# Reshaping a nanobody against a bacterial degradation protein

The target, a degradation protein from the Terrabacteria group (possibly one domain of it): MMGQAVDTRSLPVMPFGPFTLRPFAGDQLMLVRVEAPAGAKTPAHAHPHEQMCLVISGRLRFRIGDEERVLGPFEAIHIPSGMEHEAEALEAVVFYDIFHPVREDYLERLAASDECA

The starting binder, a 125-residue nanobody: QVQLVESGGGSVQAGGSLRLSCAASGTTSRINTYGWFRQAPGKEREGVAALRRNTGKTYYADSVKGRFTVSLDNAKNTVYLQMNSLKPEDTALYYCAATFLYDARPFDPSDYDYWGQGTQVTVSA

In silico complex, binder last:
Amino acid sequence: MMGQAVDTRSLPVMPFGPFTLRPFAGDQLMLVRVEAPAGAKTPAHAHPHEQMCLVISGRLRFRIGDEERVLGPFEAIHIPSGMEHEAEALEAVVFYDIFHPVREDYLERLAASDECA
Amino acid sequence: QVQLVESGGGSVQAGGSLRLSCAASGTTSRINTYGWFRQAPGKEREGVAALRRNTGKTYYADSVKGRFTVSLDNAKNTVYLQMNSLKPEDTALYYCAATFLYDARPFDPSDYDYWGQGTQVTVSA
Repeated sequence: MMGQAVDTRSLPVMPFGPFTLRPFAGDQLMLVRVEAPAGAKTPAHAHPHEQMCLVISGRLRFRIGDEERVLGPFEAIHIPSGMEHEAEALEAVVFYDIFHPVREDYLERLAASDECA
Repeated sequence: QVQLVESGGGSVQAGGSLRLSCAASGTTSRINTYGWFRQAPGKEREGVAALRRNTGKTYYADSVKGRFTVSLDNAKNTVYLQMNSLKPEDTALYYCAATFLYDARPFDPSDYDYWGQGTQVTVSA
């Protein structure tokens, strides 16, 4: 039995606008450490991946469908597969996203950025 | 890996129309967002239109809303920009861009990983 242990704060950065993403992928699950300054905002988007988001510090506003929630430290939200959502950092924030299955688009962007020399 | 080839640029008089095409090849089934950008001499590259492949949602810069239409032919792996009611201000080199990201910011070039070489559009007064 073999497991991989990492310090998520030390993982390679996938830049994404004002967001700093550090993905850690297993076979079926992906964990992403995310850091962002106040005011950072995602566009509304949808993906087939089921997602959870866990806030570590700061405040993160989520909108999912017609519902809006503000998450503070240690609060989490579930985003069902295919549901349109967006998020905004109301203050500087650290949070983790969890996806099933792995976000293949994130892995390919990391691979594409390694090819840029 | 993805290659993008634009075509359809040219010269037209103000009020005219052009349709730009962007043929995509390679791992095109993984593309989730297409974008059209333009760059006039001495200016920064700016987003013009974008399309999410998985939802069909489209985005337009305010300066082109109602005049330009982005569309995708999945069977041909070709994205189009129909440009109507062209103005001299639309003169620029137009680029097609693509990304695998589901959540790309539509008009931010840094979220797009694959770029074409551009096709020139010139609109005379």

The site includes a strand bearing the target's Phe16, a loop from Lys41 to His49, and a mostly helical, highly charged stretch from Arg103 to Arg109. The nanobody meets it mainly through its third binding loop, CDR3. Numbering is sequential along each chain, not by antibody convention, and substitutions always refer to the binder.

Every structure and change in binding here is computed, not measured. Each trial modifies the working design, the best version so far.

## CDR3 and the edge of CDR2

Trial 1 changes aspartate 103 to tryptophan and aspartate 111 to alanine. Asp103 lies against the target's Phe16 and His45, forms a salt bridge with its Arg103 and hydrogen-bonds to its Tyr106. Asp111 contacts the target's Phe16 and pairs with its Arg109. Owing to these substitutions, the complex is predicted to weaken sharply. No reliable pose emerges, perhaps because both charge pairs are removed.

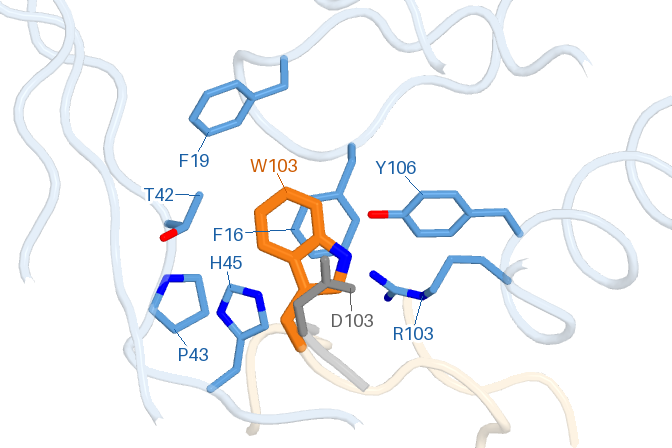
Aspartate 103 to tryptophan near the target's Phe16, His45, Arg103 and Tyr106, with the old side chain gray, the new one orange and target residues blue. Each close-up shows one of several predicted models, with close polar atoms joined by dashes; a bond that most other predictions lack is treated as absent in the text.

Trial 2 changes asparagine 54 to aspartate and threonine 99 to valine. Asn54, in CDR2, hydrogen-bonds to the backbone of the target's Ala46, while Thr99 has no lasting contact. Were the binder to take on both, the predicted result would be a loss of binding. Asp54 only grazes Ala46, plausibly because it cannot donate a hydrogen bond, and the binder's Arg30 loses its salt bridge to the target's Glu108.

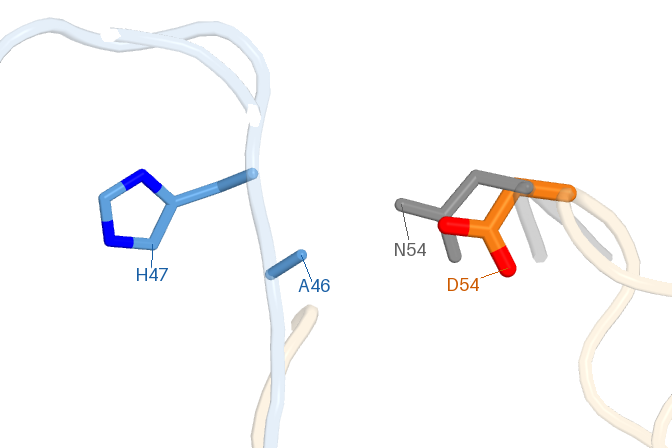
Asparagine 54 to aspartate beside the target's Ala46 and His47.

Trial 3 changes tyrosine 59, which brushes the target's Ala44, to aspartate, and aspartate 111, the partner of the target's Arg109, to glutamine. The predicted consequence is strengthened binding, and both are kept. Asp59 makes no steady contact. Gln111 gives up the salt bridge but retains the Phe16 contact and a backbone hydrogen bond to Arg109. The binder's Lys57 loses its pairing with the target's Glu84, while its Arg105 gains contacts with the target's Phe16, Pro18 and Lys41, which may explain the improvement.

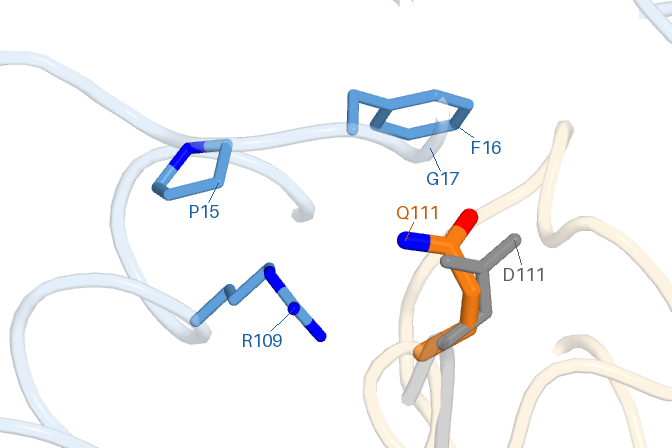
Aspartate 111 to glutamine near the target's Phe16 and Arg109.

## Around the target's histidine loop and helix

Trial 4 changes arginine 30 to serine and tyrosine 102 to isoleucine. Arg30, in CDR1, pairs with the target's Glu108. Tyr102 rests against the target's His47, Pro48, His49 and Asp105, and its backbone hydrogen-bonds to that aspartate. Owing to the pair, the modelled complex weakens greatly. It has no dependable pose, and losing either the charge or the ring could be responsible.

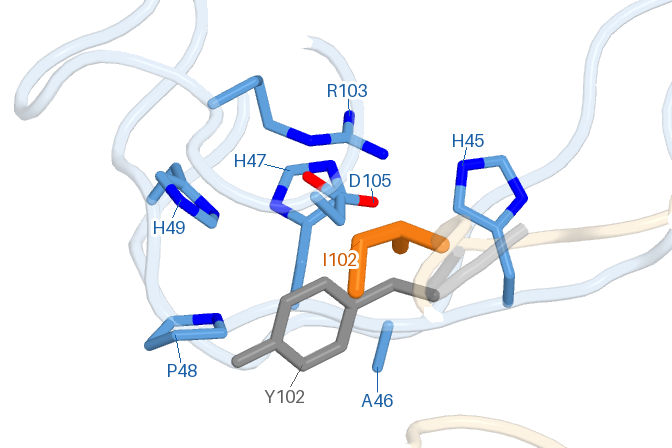
Tyrosine 102 to isoleucine, overlaid on the earlier pose, by the target's His47, Pro48, His49 and Asp105.

Trial 5 changes only tyrosine 102, with those same contacts, to proline. Were the binder to adopt it, a severe loss of binding would be expected. The pose becomes uncertain. Proline lacks both an aromatic ring and a backbone NH, so it probably disrupts packing and hydrogen bonding together.

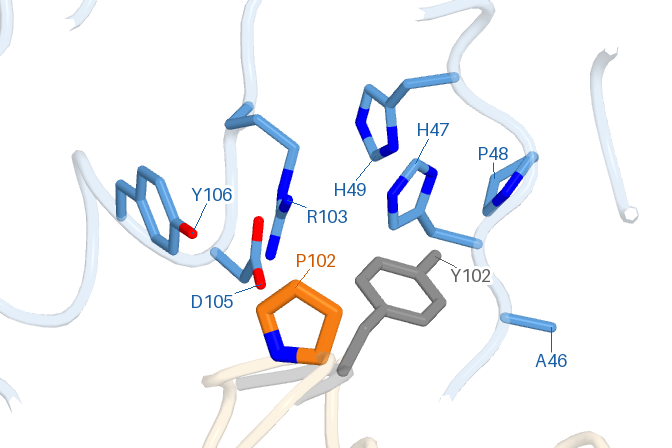
Tyrosine 102 to proline, overlaid on the earlier pose, near the target's His47, Pro48 and Asp105.

Trial 6 changes aspartate 103, the partner of the target's Arg103, to serine, and tyrosine 112, which skims the target's Arg109, to arginine. The computed consequence is much weaker binding, with no trustworthy pose. Serine cannot replace the salt bridge, and the new arginine may be repelled by Arg109.

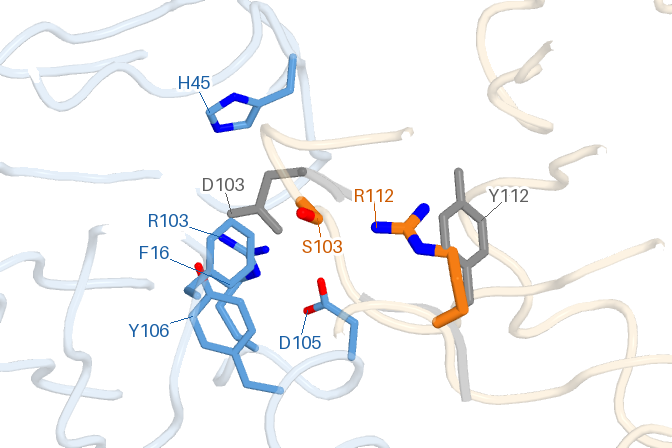
Aspartate 103 to serine and tyrosine 112 to arginine, overlaid on the earlier pose, with the target's Phe16, His45 and Arg103.

Trial 7 changes aspartate 113, which also forms a salt bridge with the target's Arg109, to leucine. Owing to this one substitution, predicted binding falls steeply. The binder finds no convincing placement, suggesting that this acid matters in a way Asp111 did not.

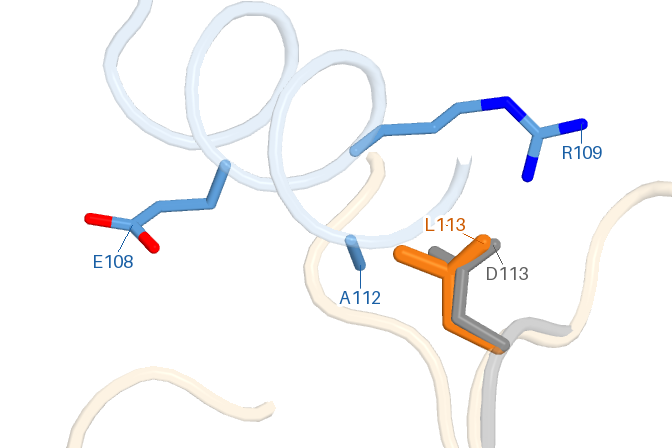
Aspartate 113 to leucine, overlaid on the earlier pose, near the target's Glu108 and Arg109.

Trial 8 changes aspartate 103 alone to tyrosine, amid the target's Phe16, His45, Arg103 and Tyr106. Were the binder to carry it, the modelled result would be a large loss of binding. Again the pose is unresolved. Every design replacing this aspartate has fared badly, whether the newcomer is small or bulky, so its charge probably matters despite the target's own Asp105 nearby.

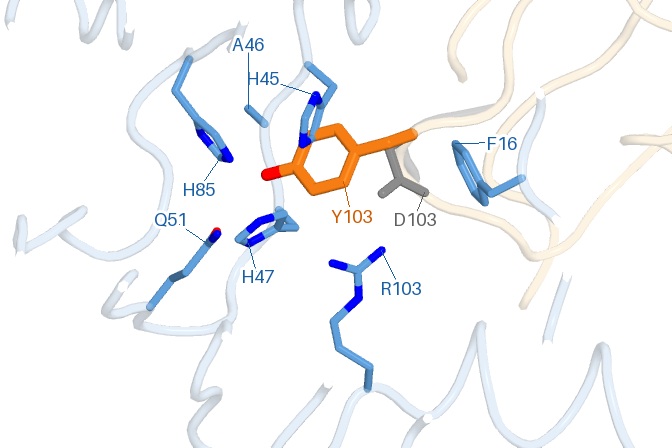
Aspartate 103 to tyrosine, overlaid on the earlier pose, among the target's Phe16, His45 and Arg103.

## The Phe16 patch and its neighbors

Trial 9 changes arginine 105 to methionine. The arginine lies across the target's Phe16, Pro18 and Pro43 and hydrogen-bonds to the backbone of its Lys41. The expected consequence is stronger binding, and Met105 joins the working design. It contacts Phe16, Phe19 and Pro43, while the binder's Arg52 also settles against Pro43. A flexible, uncharged chain likely suits this oily patch better.

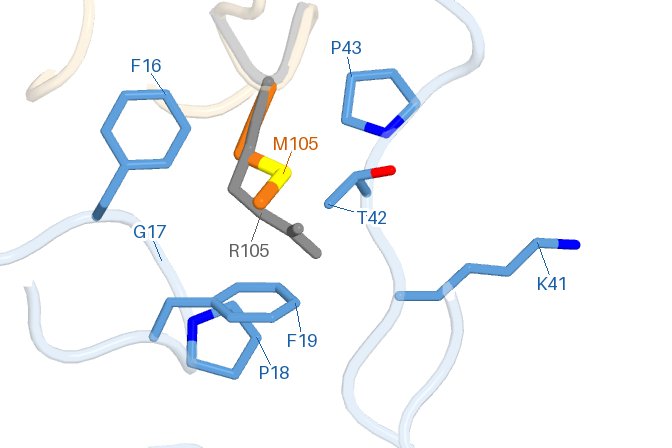
Arginine 105 to methionine against the target's Phe16, Phe19 and Pro43.

Trial 10 changes methionine 105, on that patch, to tryptophan, and glutamine 111, against the target's Phe16, to glutamate. Owing to the two, the complex is predicted to weaken. Trp105 touches more of the target, and Glu111 hydrogen-bonds through its backbone to Arg109. However, binder positions 101 and 111 leave Phe16, and Arg52 leaves Pro43. The large ring may displace its neighbors, though the glutamate could also be at fault.

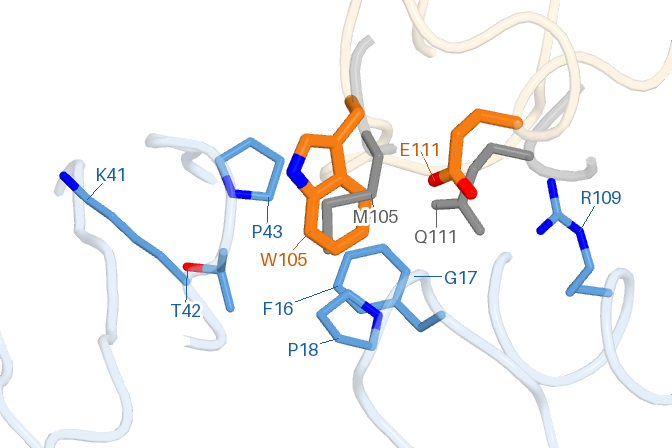
Methionine 105 to tryptophan and glutamine 111 to glutamate, with the target's Phe16, Pro43 and Arg109.

Trial 11 changes lysine 57, now just grazing the target's Ala44, to serine, and phenylalanine 100, lying on the target's Asp105 and Glu108, to serine. Were the binder to take on both, the predicted result would be improved binding, so both carry forward. Ser57 stays peripheral, Ser100 hydrogen-bonds to Glu108, and Met105 adds the target's Pro18. Removing a hydrophobic ring from an acidic surface may help.

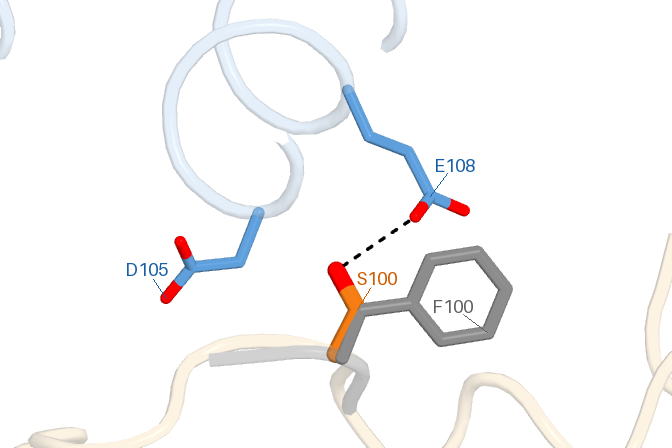
Phenylalanine 100 to serine beside the target's Asp105 and Glu108.

Trial 12 changes arginine 30 to glutamine, serine 57 to alanine, serine 100 to threonine and leucine 101 to arginine. Arg30 and Ser100 engage the target's Glu108, Ser57 brushes its Ala44, and Leu101 nestles among its Phe16, Asp105, Tyr106 and Arg109. The modelled consequence is greatly weakened binding, without a credible pose. Placing a positive charge in leucine's niche beside Arg109 is one plausible cause.

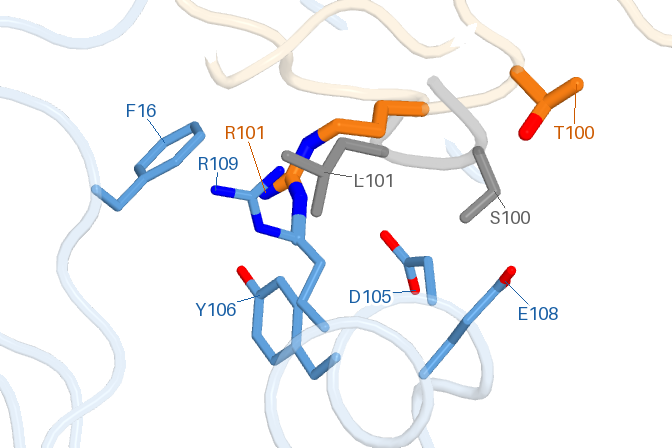
Leucine 101 to arginine and serine 100 to threonine near the target's Phe16, Tyr106, Glu108 and Arg109.

Trial 13 changes alanine 104, in light contact with the target's Phe16 and Pro43, to glycine. Owing to this substitution, the computed complex weakens. The contacts are unchanged and offer no explanation, although glycine may loosen the loop.

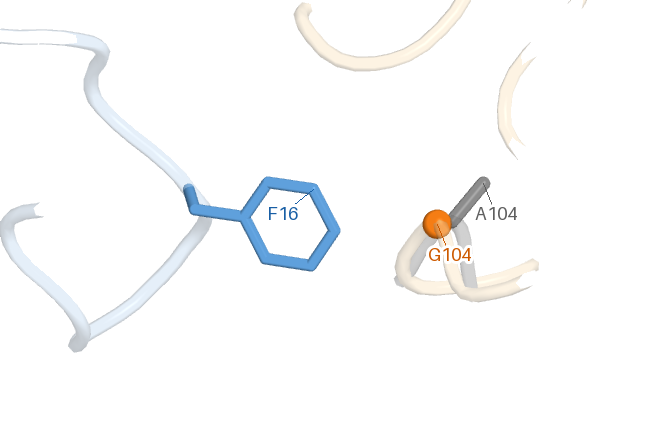
Alanine 104 to glycine near the target's Phe16.

Trial 14 changes asparagine 54 to aspartate, serine 57 to lysine, serine 100 to phenylalanine and methionine 105 to proline. The old residues meet the target's Ala46, Ala44, Glu108 and Phe16 patch, respectively. Were the binder to accept all four, a heavy loss of binding would be expected. No clear pose remains. Proline may distort CDR3, but the set also undoes trial 11 and repeats a substitution from trial 2.

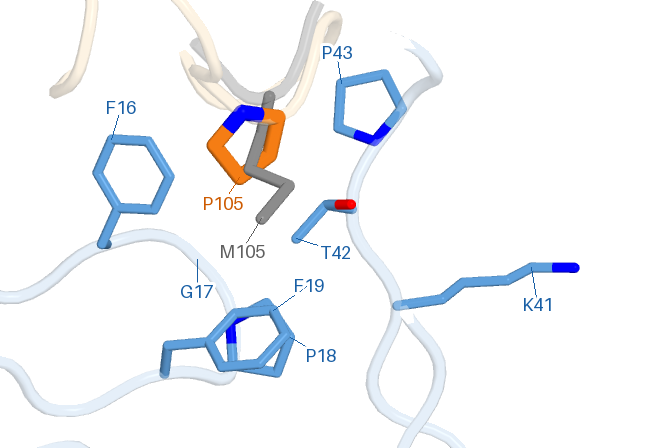
Methionine 105 to proline by the target's Phe16, Pro18, Phe19 and Pro43.

## Along Pro43, Pro48 and Glu108

Trial 15 changes arginine 52 to phenylalanine, asparagine 54 to aspartate, leucine 101 to isoleucine and tyrosine 102 to tryptophan. The old residues contact the target's Pro43, Ala46, Phe16–Tyr106 niche and His47–His49 segment, respectively. The predicted consequence is far weaker binding. Trp102 preserves tyrosine's main contacts, but Phe52 leaves Pro43, Asp54 loses the hydrogen bond, and Ile101 no longer reaches the target's Asp105 or Tyr106. These losses may add up.

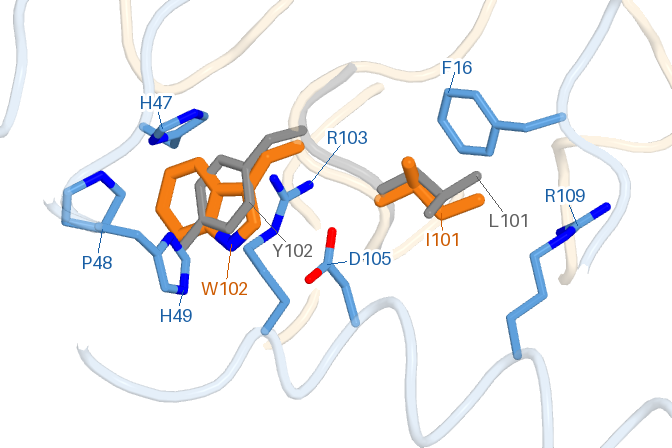
Tyrosine 102 to tryptophan and leucine 101 to isoleucine, with the target's Phe16, His47, Pro48 and Arg109.

Trial 16 changes arginine 30, paired with the target's Glu108, to asparagine, and tyrosine 102, on the target's histidine loop, to serine. Owing to these, the complex is expected to weaken markedly. Asn30 hardly reaches Glu108. Ser102 hydrogen-bonds to the target's Arg103 and Asp105, which apparently cannot make up for the lost ring packing and salt bridge.

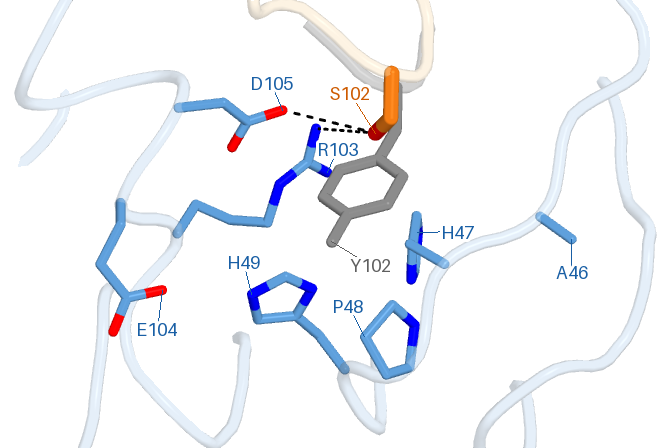
Tyrosine 102 to serine near the target's His47, Pro48, Arg103 and Asp105.

Trial 17 changes serine 100, hydrogen-bonded to the target's Glu108, to glycine, and tyrosine 114, which brushes the same glutamate, to tryptophan. Were the binder to take on both, predicted binding would be about the same, and neither is kept. Gly100 only skims the target's Asp105 and Trp114 has no steady contact, so serine's hydrogen bond seems dispensable.

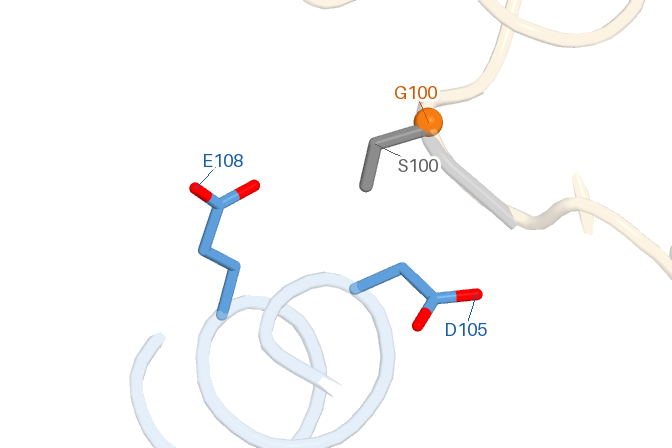
Serine 100 to glycine beside the target's Asp105 and Glu108.

Trial 18 changes threonine 33 to valine, arginine 52 to tyrosine, asparagine 54 to arginine and serine 100 to histidine. Thr33 has no lasting contact, while the others meet the target's Pro43, Ala46 and Glu108, respectively. The computed consequence is strengthened binding, and all four are kept. Val33 stays clear of the target, Tyr52 holds Pro43, Arg54 lies on Pro48 and His100 hydrogen-bonds to Glu108. The binder's Thr55 now meets the target's Ala46 and Glu84, and its Tyr102 packs against the target's Glu104. Broader CDR2 contact may explain the gain, though no substitution can be singled out.

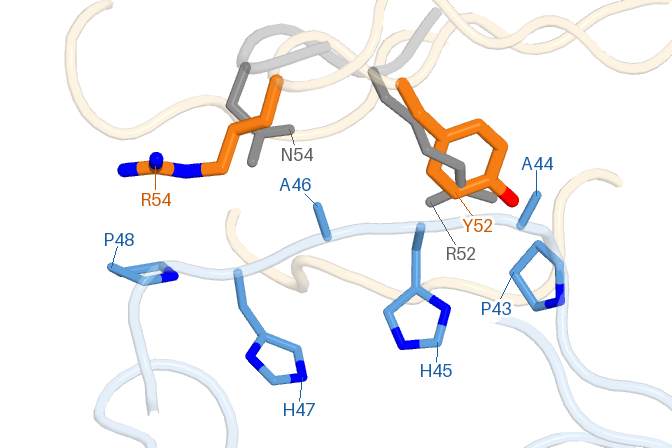
Arginine 52 to tyrosine and asparagine 54 to arginine along the target's Pro43, Ala46 and Pro48.

## What this target wants

The best design combines trials 3, 9, 11 and 18. It has a confidently modelled interface and is predicted to bind far better than the start.

Its sequence: QVQLVESGGGSVQAGGSLRLSCAASGTTSRINVYGWFRQAPGKEREGVAALYRRTGSTDYADSVKGRFTVSLDNAKNTVYLQMNSLKPEDTALYYCAATHLYDAMPFDPSQYDYWGQGTQVTVSA

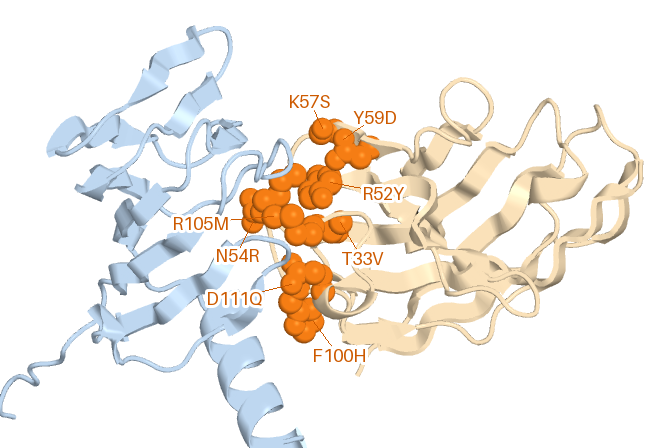
The final complex, with the target pale blue, the binder pale orange and side chains that differ from the start as orange spheres.

The predictions favor a CDR3 that combines nonpolar packing with well-placed acids. They most clearly support Asp103 against the target's Arg103, Asp113 against its Arg109, and a flexible hydrophobic residue, Met105, on its Phe16 patch. They also favor an aromatic Tyr102 along the target's His47 to His49, and alanine over glycine at binder position 104.

With less certainty, because these changed only in groups, they favor Leu101 beside the target's Tyr106, Arg30 paired with its Glu108, a neutral Gln111, a polar or small residue at 100, and Tyr52 and Arg54 on the target's prolines.

The predictions argue against removing the acids at 103 and 113 or putting proline at 102. Designs with aspartate at 54, arginine at 101, or tryptophan or proline at 105 also fare worse, though always alongside other substitutions.